Nanobody design review for a TRCF domain target

The target, a TRCF domain-containing protein from Enterobacteriaceae: PALIPEDYLPDVHARLILYKRIANAPDEEGLRELQVEMIDRFGLLPDPAKNLMRLTLLKLQAEKLGILKVDAGPQGGRIEFAADTQVDPLVG

The starting nanobody: QVQLVESGGGLVQAEGSLRLSCLVSGDIFSYAFLGWYRQAPGKQREFVARILSSGRTKYADSVRGRFTISKDNSKKTLYLQMGSLQPEDTAVYYCRLVFDDEYWGQGTQVTVSS

Backbone model:
């Protein structure tokens, strides 16, 4: 699972704010600084929260490459790109 | 395994200078949050300075202008150049790394005599 557990941060409003901040982190550096803030305020991240950070990092890296989603289809793999990006994954 | 080893602490007279080093084992150094914290006797550990992967720095108000944080990615070493030292700077200084997890060094003692 990839989430902020209730027993880590019981306040549902605070969790929702953090989910938004994580999703909107501008880059890996910003995400790292948010992670430090969470550790300072709430303690070491439990595994589900670490997984959320890892998935967010992957999303940020995929966005740099113009990749949103990878679909498997009858003709092999297909990569869905961001609306404003047209990049053939075979070119790199 | 990530390990952090501080060095460079010692006894110095007021207005003196010291350079602390924190040697980090592991491949994550270049990508991590890196910072210095300190703890004086009877006080809580407090933030001193941090440097981000981009090189951007931030300092506690109490040390701004006197301390400089820097790093050398090739040597996997974090530095704290401390100038104009005062007795109030006496503390155990700790380096901190955050990447996936949080890591702390064992600390190095800095004592500033008047």
């Amino acid at each position: 699972p990839a989430l902020i557990p209730e027993d880590y941060l019981p306040d549902v409003h605070a969790r929702l704010i953090l989910y938004k901040r994580i999703a909107n982190a501008p880059d890996e550096e910003g995400l790292r600084e948010l992670q430090v803030e969470m550790i300072d305020r709430f303690g070491l991240l439990p595994d589900p929260a670490k997984n959320l950070m890892r998935l967010t990092l992957l999303k940020l890296q995929a966005e740099k490459l113009g990749i949103l989603k990878v679909d498997a289809g009858p003709q092999g793999g297909r990569i869905e790109f961001a609306a404003d990006t047209q990049v053939d994954p075979l070119v790199g | 395994q990530v390990q952090l080893v501080e060095s460079g602490g010692g006894l110095v007279q007021a207005e003196g200078s010291l350079r602390l080093s924190c040697l980090v084992s592991g491949d994550i150094f270049s990508y991590a949050f890196l910072g210095w914290y300190r703890q004086a006797p009877g006080k809580q550990r407090e933030f001193v300075a941090r440097i981000l992967s981009s090189g951007r720095t931030k300092y506690a108000d109490s040390v701004r202008g006197r301390f400089t944080i820097s790093k050398d990615n090739s040597k996997k070493t974090l530095y704290l150049q401390m100038g104009s030292l005062q007795p109030e700077d006496t503390a155990v200084y700790y380096c901190r790394l955050v990447f996936d997890d949080e890591y702390w060094g064992q600390g190095t003692q800095v004592t500033v005599s008047s």

The site is mostly helical. Target Val36, Ile39 and loop residue Leu44 offer nonpolar surface, surrounded by acidic Glu28, Glu29, Glu33 and Asp40, basic Arg32, Lys50 and Arg54, and polar Gln35. The nanobody meets it with Phe33 in CDR1, residues 50 to 56 in CDR2, and residues 96 to 102 in CDR3, numbered sequentially along the chain.

All structures and binding effects here are computed, not measured, and may be mistaken. Each round applies swaps to the baseline, the best design so far.

Round 1. With leucine in place of Arg50 and proline in place of Asp100, the predicted interaction suffers badly. The originals form salt bridges with target Glu33 and Arg54, respectively, and Asp100's backbone hydrogen-bonds to target Gln35. The variant has no reliable pose. Both charges go and proline constrains CDR3, so either swap could be responsible.

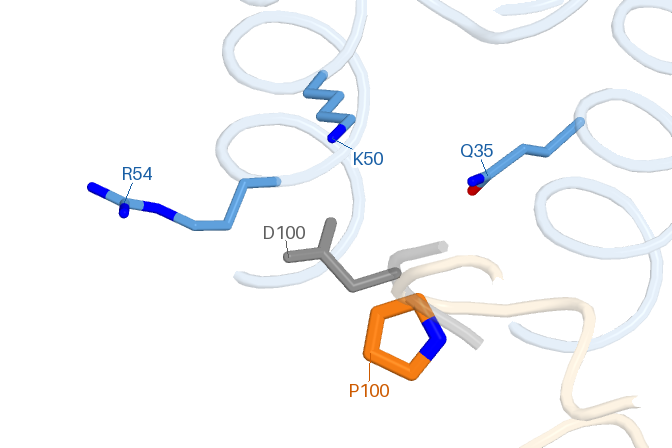
Proline in place of Asp100 near target Gln35, Lys50 and Arg54, with the old side chain gray, the new one orange and target residues blue. These views use one predicted model apiece and draw its polar contacts as dashes; a bond that most other predictions lack is treated as absent in the text.

Round 2. Methionine in place of Leu52, with isoleucine in place of Val98, is worth a look because it impairs predicted binding. Met52 keeps target Glu29 but trades Glu33 for Arg32. Ile98 adds target Ile39 to valine's contacts with Gln35 and Val36. Touching more residues need not mean a better fit.

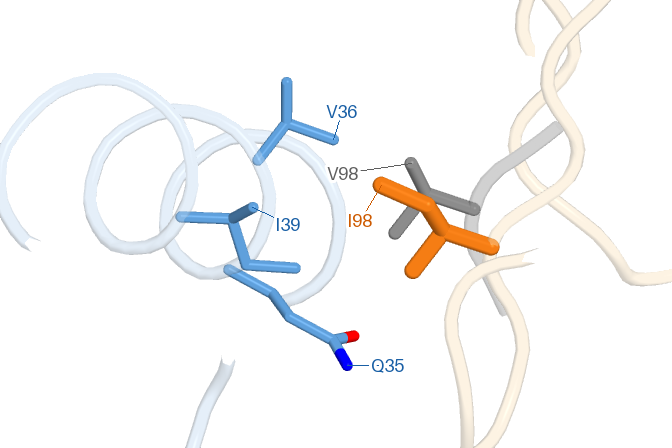
Isoleucine in place of Val98, beside target Gln35, Val36 and Ile39.

Round 3. Relative to the baseline, lysine in place of Arg56, phenylalanine in place of Arg96 and serine in place of Asp101 seem to strongly disfavor the modelled complex. The originals pair with target Glu29, Asp40 and Lys50, respectively. Only lysine keeps its charge, so losing the two CDR3 salt bridges may be why no dependable pose emerges.

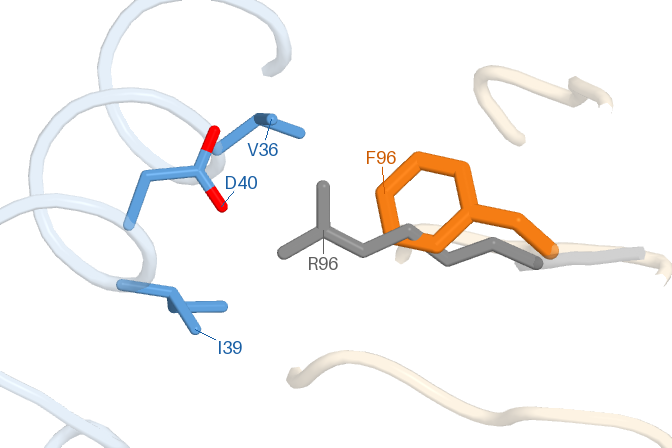
Phenylalanine in place of Arg96, overlaid on the earlier pose, near target Val36, Ile39 and Asp40.

Round 4. With leucine in place of Phe33, tyrosine in place of Asp100 and asparagine in place of Asp101, the computed interaction suffers heavily. The ring that rests on target Arg32 and Val36 goes, along with both acids facing target Arg54 and Lys50. The pose becomes uncertain, and the causes cannot be separated.

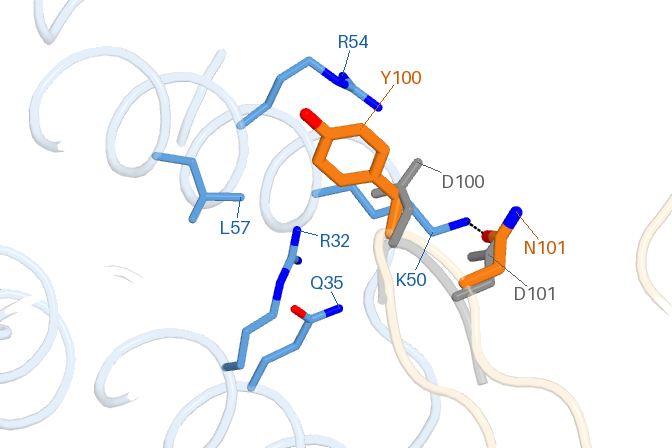
Tyrosine in place of Asp100 and asparagine in place of Asp101, near target Arg32, Gln35, Lys50, Arg54 and Leu57.

Round 5. Glutamate in place of Val98, with methionine in place of Glu102, merits a look because it severely impairs predicted binding. No trustworthy pose results. Methionine might suit target Ile39 and Leu44, where Glu102 lies, but Glu98 brings a charge to where valine covers target Val36, which is probably costly.

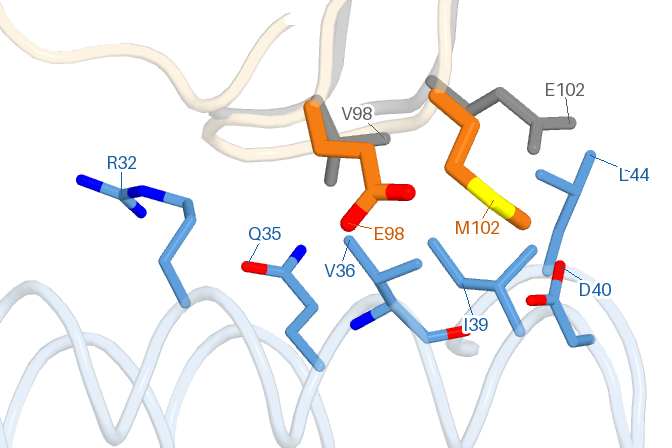
Glutamate in place of Val98 and methionine in place of Glu102, overlaid on the earlier pose, near target Val36, Ile39, Asp40 and Leu44.

Round 6. Against the baseline, glycine in place of Tyr31 and glutamate in place of Asp100 appear to favor the modelled complex. Position 31 in CDR1 only grazes target Arg32 either way. Glu100 keeps the backbone bond to target Gln35 and the salt bridge to Arg54, and now also lies against that arginine. Its extra methylene plausibly helps, though neither swap is tested alone. Both enter the baseline.

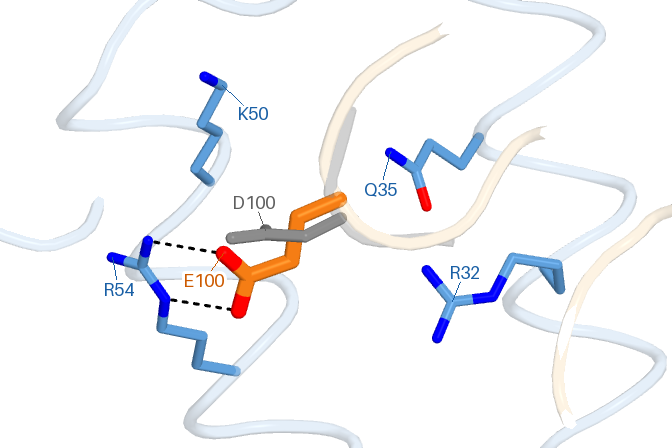
Glutamate in place of Asp100, with target Arg32, Gln35, Lys50 and Arg54.

Round 7. With aspartate in place of Arg50 and serine in place of Lys58, the predicted interaction suffers. Arg50's salt bridge and Lys58's faint contact with target Glu33 disappear, although binder Arg56 takes up that acid. Making CDR2 more negative likely suits this acidic patch poorly.

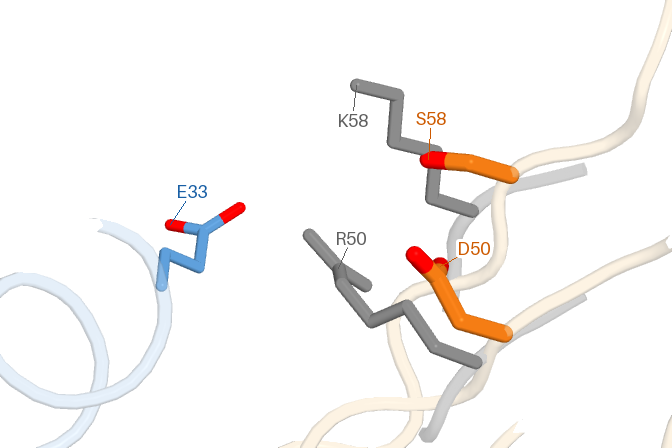
Aspartate in place of Arg50 and serine in place of Lys58, near target Glu33.

Round 8. Tyrosine in place of both Arg56 and Phe99 deserves a look, because it weakens predicted binding. Arg56, which only brushes target Glu29 in this baseline, gives way to a residue with no stable contact. Tyr99 retains phenylalanine's packing and backbone bond with target Arg32. These small changes do not explain the decline.

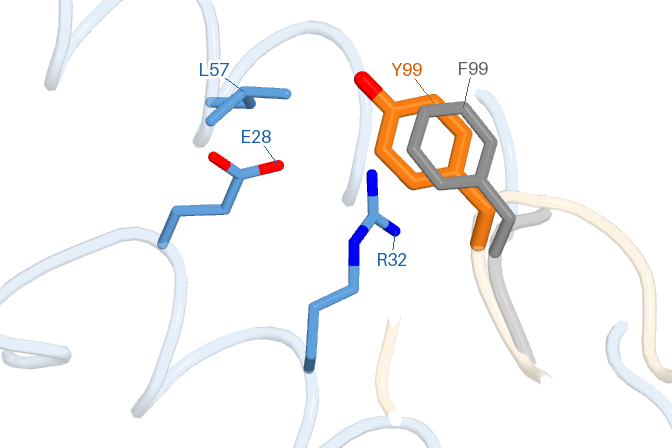
Tyrosine in place of Phe99, near target Glu28, Arg32 and Leu57.

Round 9. Relative to the baseline, lysine in place of Arg96 and isoleucine in place of Val98 seem to sharply disfavor the computed complex. No reliable pose remains. Since Ile98 still allows one in round 2, suspicion falls on lysine, which may lack the reach and hydrogen-bonding geometry that arginine offers target Asp40.

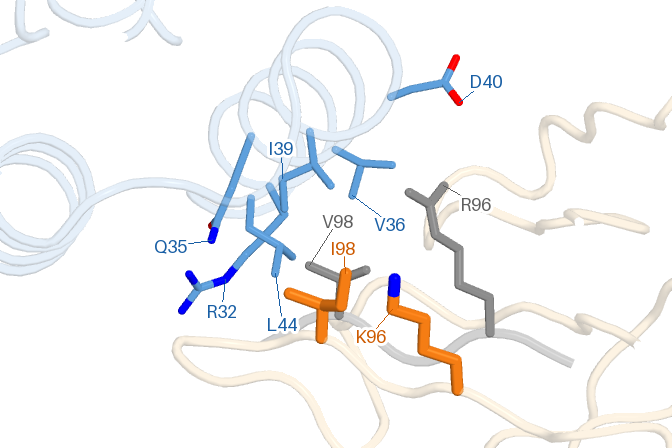
Isoleucine in place of Val98 and lysine in place of Arg96, near target Gln35, Val36, Ile39 and Asp40.

Round 10. With asparagine in place of Leu52 and methionine in place of Phe99, the modelled interaction suffers greatly. Asn52 keeps target Glu29 but loses Glu33. Met99 preserves the contacts with target Arg32 and adds a backbone bond to Gln35. The visible loss is at 52, where leucine may better cover the nonpolar stems of the two glutamates.

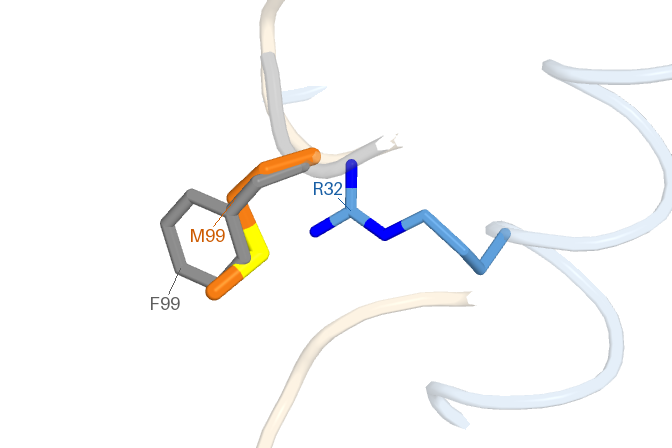
Methionine in place of Phe99, beside target Arg32.

Round 11. Phenylalanine in place of Ser53, with asparagine in place of Asp101, is worth examining because it impairs predicted binding. Phe53 lies against target Glu28 and Glu29, where serine only skims Glu29. Asn101 reduces the salt bridge with target Lys50 to a hydrogen bond, a loss the added packing may not repay.

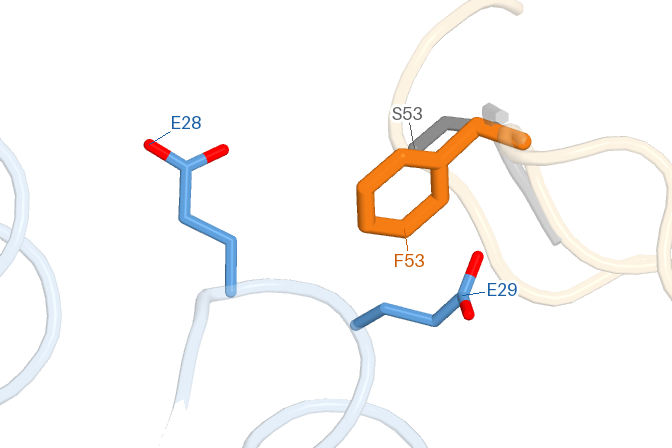
Phenylalanine in place of Ser53, beside target Glu28 and Glu29.

Round 12. Compared with the baseline, tyrosine in place of both Phe99 and Asp101 seems to strongly disfavor the modelled complex. Tyr99 holds target Arg32 and adds a backbone bond to Gln35. Tyr101, however, hardly reaches target Lys50, and binder Glu102 leaves target Leu44. This again suggests that 101 needs its acid.

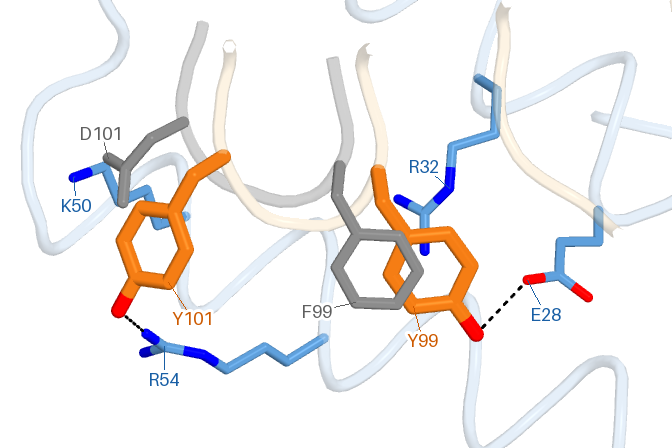
Tyrosine in place of Phe99 and Asp101, near target Glu28, Arg32, Lys50 and Arg54.

Round 13. With tyrosine in place of Leu52 and glutamine in place of Glu102, the predicted interaction suffers badly. Tyr52 keeps both target glutamates and hydrogen-bonds to Glu33. Gln102 removes a like charge near target Asp40 and adds Ile39 to its contact with Leu44, while binder Phe99 gains a backbone bond to target Gln35. These apparent gains leave the result unexplained.

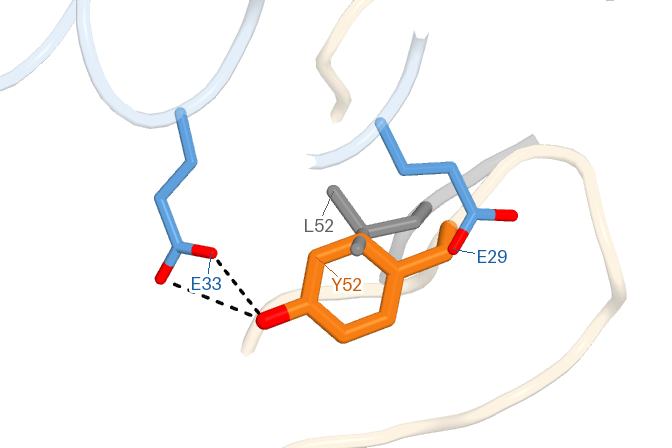
Tyrosine in place of Leu52, beside target Glu29 and Glu33.

Round 14. Alanine in place of Leu52, with tyrosine in place of Glu100, merits attention because it weakens computed binding. Ala52 loses target Glu33, and binder Ser54 loses its backbone bond to target Glu29. Tyr100 keeps the bond to target Gln35 and rests on Arg54 and Leu57, but cannot form a salt bridge. Either side's losses could account for the drop.

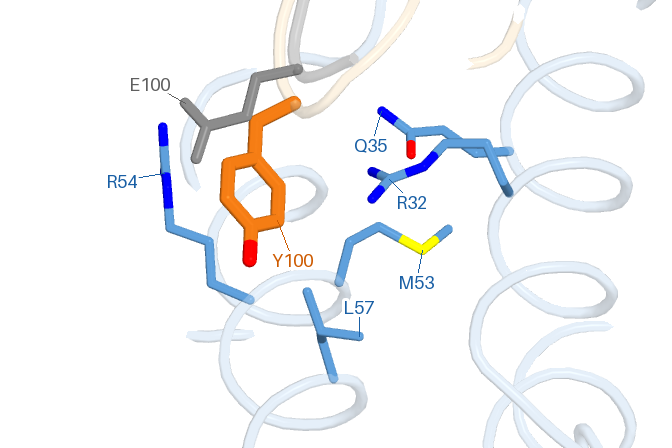
Tyrosine in place of Glu100, with target Gln35, Arg54 and Leu57.

Round 15. Against the baseline, glycine in place of Ser53, arginine in place of Ser54 and alanine in place of Val98 appear to greatly disfavor the predicted complex. The new arginine replaces serine's hydrogen bonds to target Glu29 with a salt bridge, but the pose shifts. Ala98 leaves target Gln35 and Val36, and binder Arg50 moves from target Glu33 to Asp40. Binder Leu52 and Glu100 lose target Glu29 and Gln35, respectively. One new ion pair apparently cannot offset the displacement.

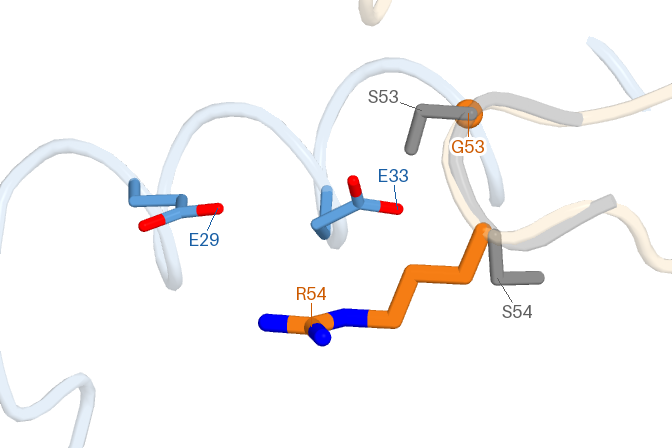
Arginine in place of Ser54 and glycine in place of Ser53, near target Glu29 and Glu33, with the old binder overlaid on the new pose.

Round 16. With methionine in place of Phe33 and asparagine in place of Arg96, the modelled interaction suffers severely. The pose is unresolved. A flexible chain replaces the ring over target Val36, and short, neutral asparagine cannot reproduce the salt bridge to target Asp40.

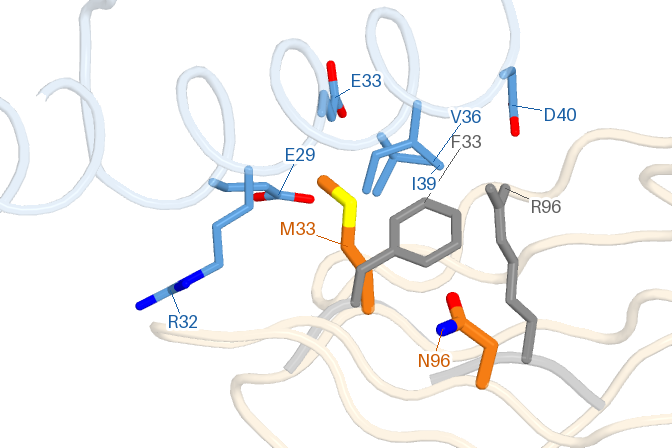
Methionine in place of Phe33 and asparagine in place of Arg96, near target Arg32, Val36, Ile39 and Asp40.

Round 17. Aspartate in place of Phe33, again with asparagine in place of Arg96, is worth a look because it greatly impairs predicted binding. Once more no credible pose forms. An acid should suit target Val36 poorly, but the shared Asn96 could explain this round and the previous one by itself.

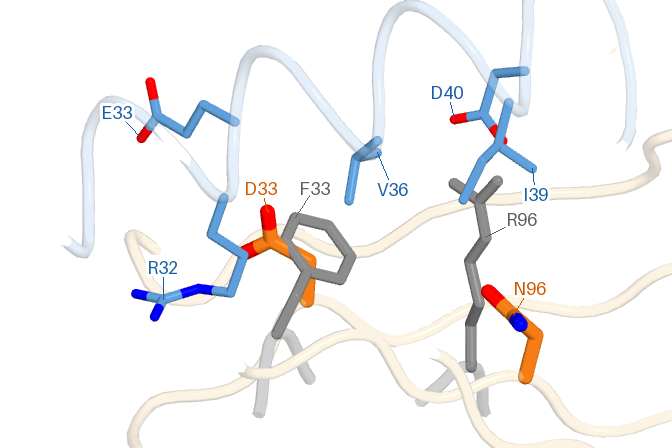
Aspartate in place of Phe33 and asparagine in place of Arg96, near target Arg32, Glu33, Val36 and Asp40.

Round 18. Relative to the baseline, lysine in place of Arg56 and glycine in place of Phe99 seem to favor the computed complex. Lys56 gives up a marginal contact with target Glu29. Gly99 sheds the packing on target Arg32 but bonds through its backbone to both Arg32 and Gln35. Glycine may let the loop settle more comfortably, though the Gln35 bond also appears in poorer variants and neither swap is isolated. Both carry forward.

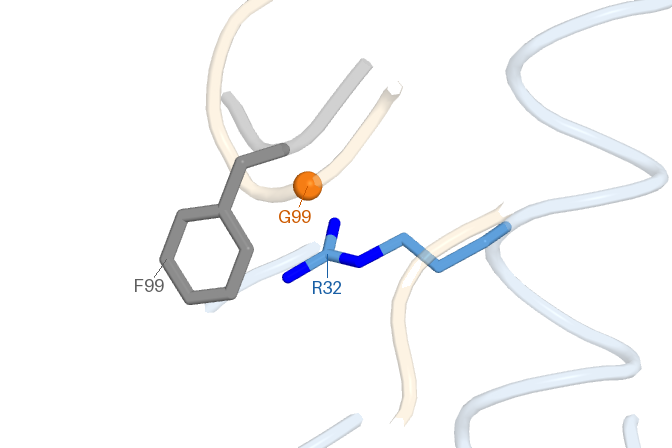
Glycine in place of Phe99, beside target Arg32.

Round 19. With alanine in place of Ile28, histidine in place of Arg50 and glutamine in place of Glu102, the predicted interaction benefits. Position 28 in CDR1 stays clear of the target. His50 only grazes target Glu33, so that salt bridge proves dispensable here. Gln102 keeps glutamate's packing on target Ile39 and Leu44 without a negative charge near Asp40. That may help, but it also occurs in round 13 and cannot take sole credit. All three are kept.

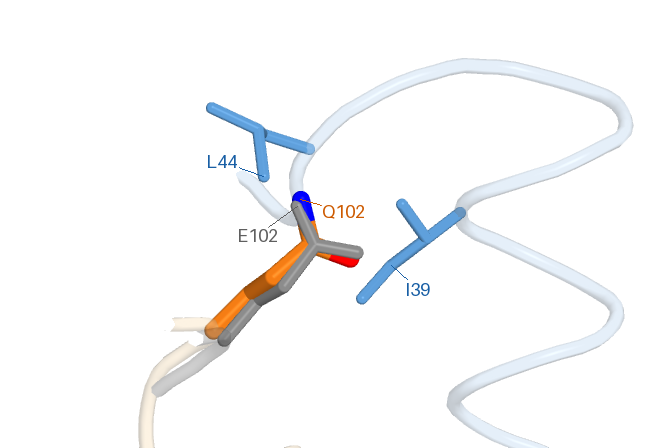
Glutamine in place of Glu102, beside target Ile39 and Leu44.

The best design is that of round 19, carrying Ala28, Gly31, His50, Lys56, Gly99, Glu100 and Gln102. It is predicted to bind far better than the start, with a confidently modelled interface.

Its sequence: QVQLVESGGGLVQAEGSLRLSCLVSGDAFSGAFLGWYRQAPGKQREFVAHILSSGKTKYADSVRGRFTISKDNSKKTLYLQMGSLQPEDTAVYYCRLVGEDQYWGQGTQVTVSS

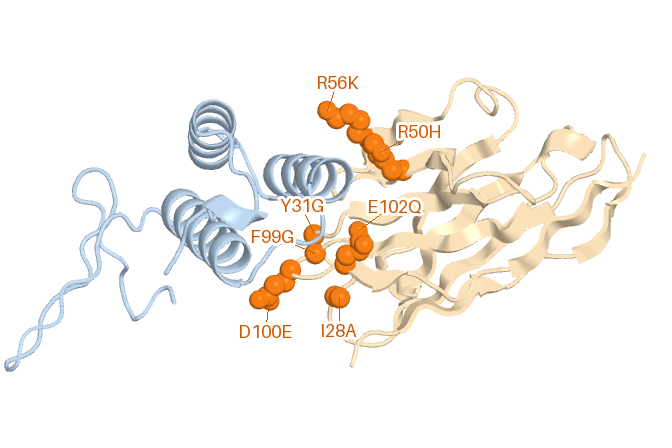
The final complex, target pale blue and binder pale orange, with side chains that differ from the start as orange spheres.

The predictions favor three salt bridges from CDR3: arginine at 96 to target Asp40, glutamate at 100 to target Arg54, and aspartate at 101 to target Lys50. Between them, they favor compact valine at 98 on target Gln35 and Val36, and glycine at 99, whose backbone binds target Arg32 and Gln35. Neutral glutamine at 102 can cover target Ile39 and Leu44. Outside CDR3, the favored design keeps Phe33 on target Val36, Leu52 across target Glu29 and Glu33, and small hydrogen-bonding serines at 53 and 54 against Glu29.

The predictions argue against replacing binder Arg96, even with lysine, neutralizing 100 or 101, resizing 52 or 98, and putting acids at 33, 50 or 98. Binder positions 50 and 56 need not be arginine. Every round combines swaps, so each single-position preference remains an inference.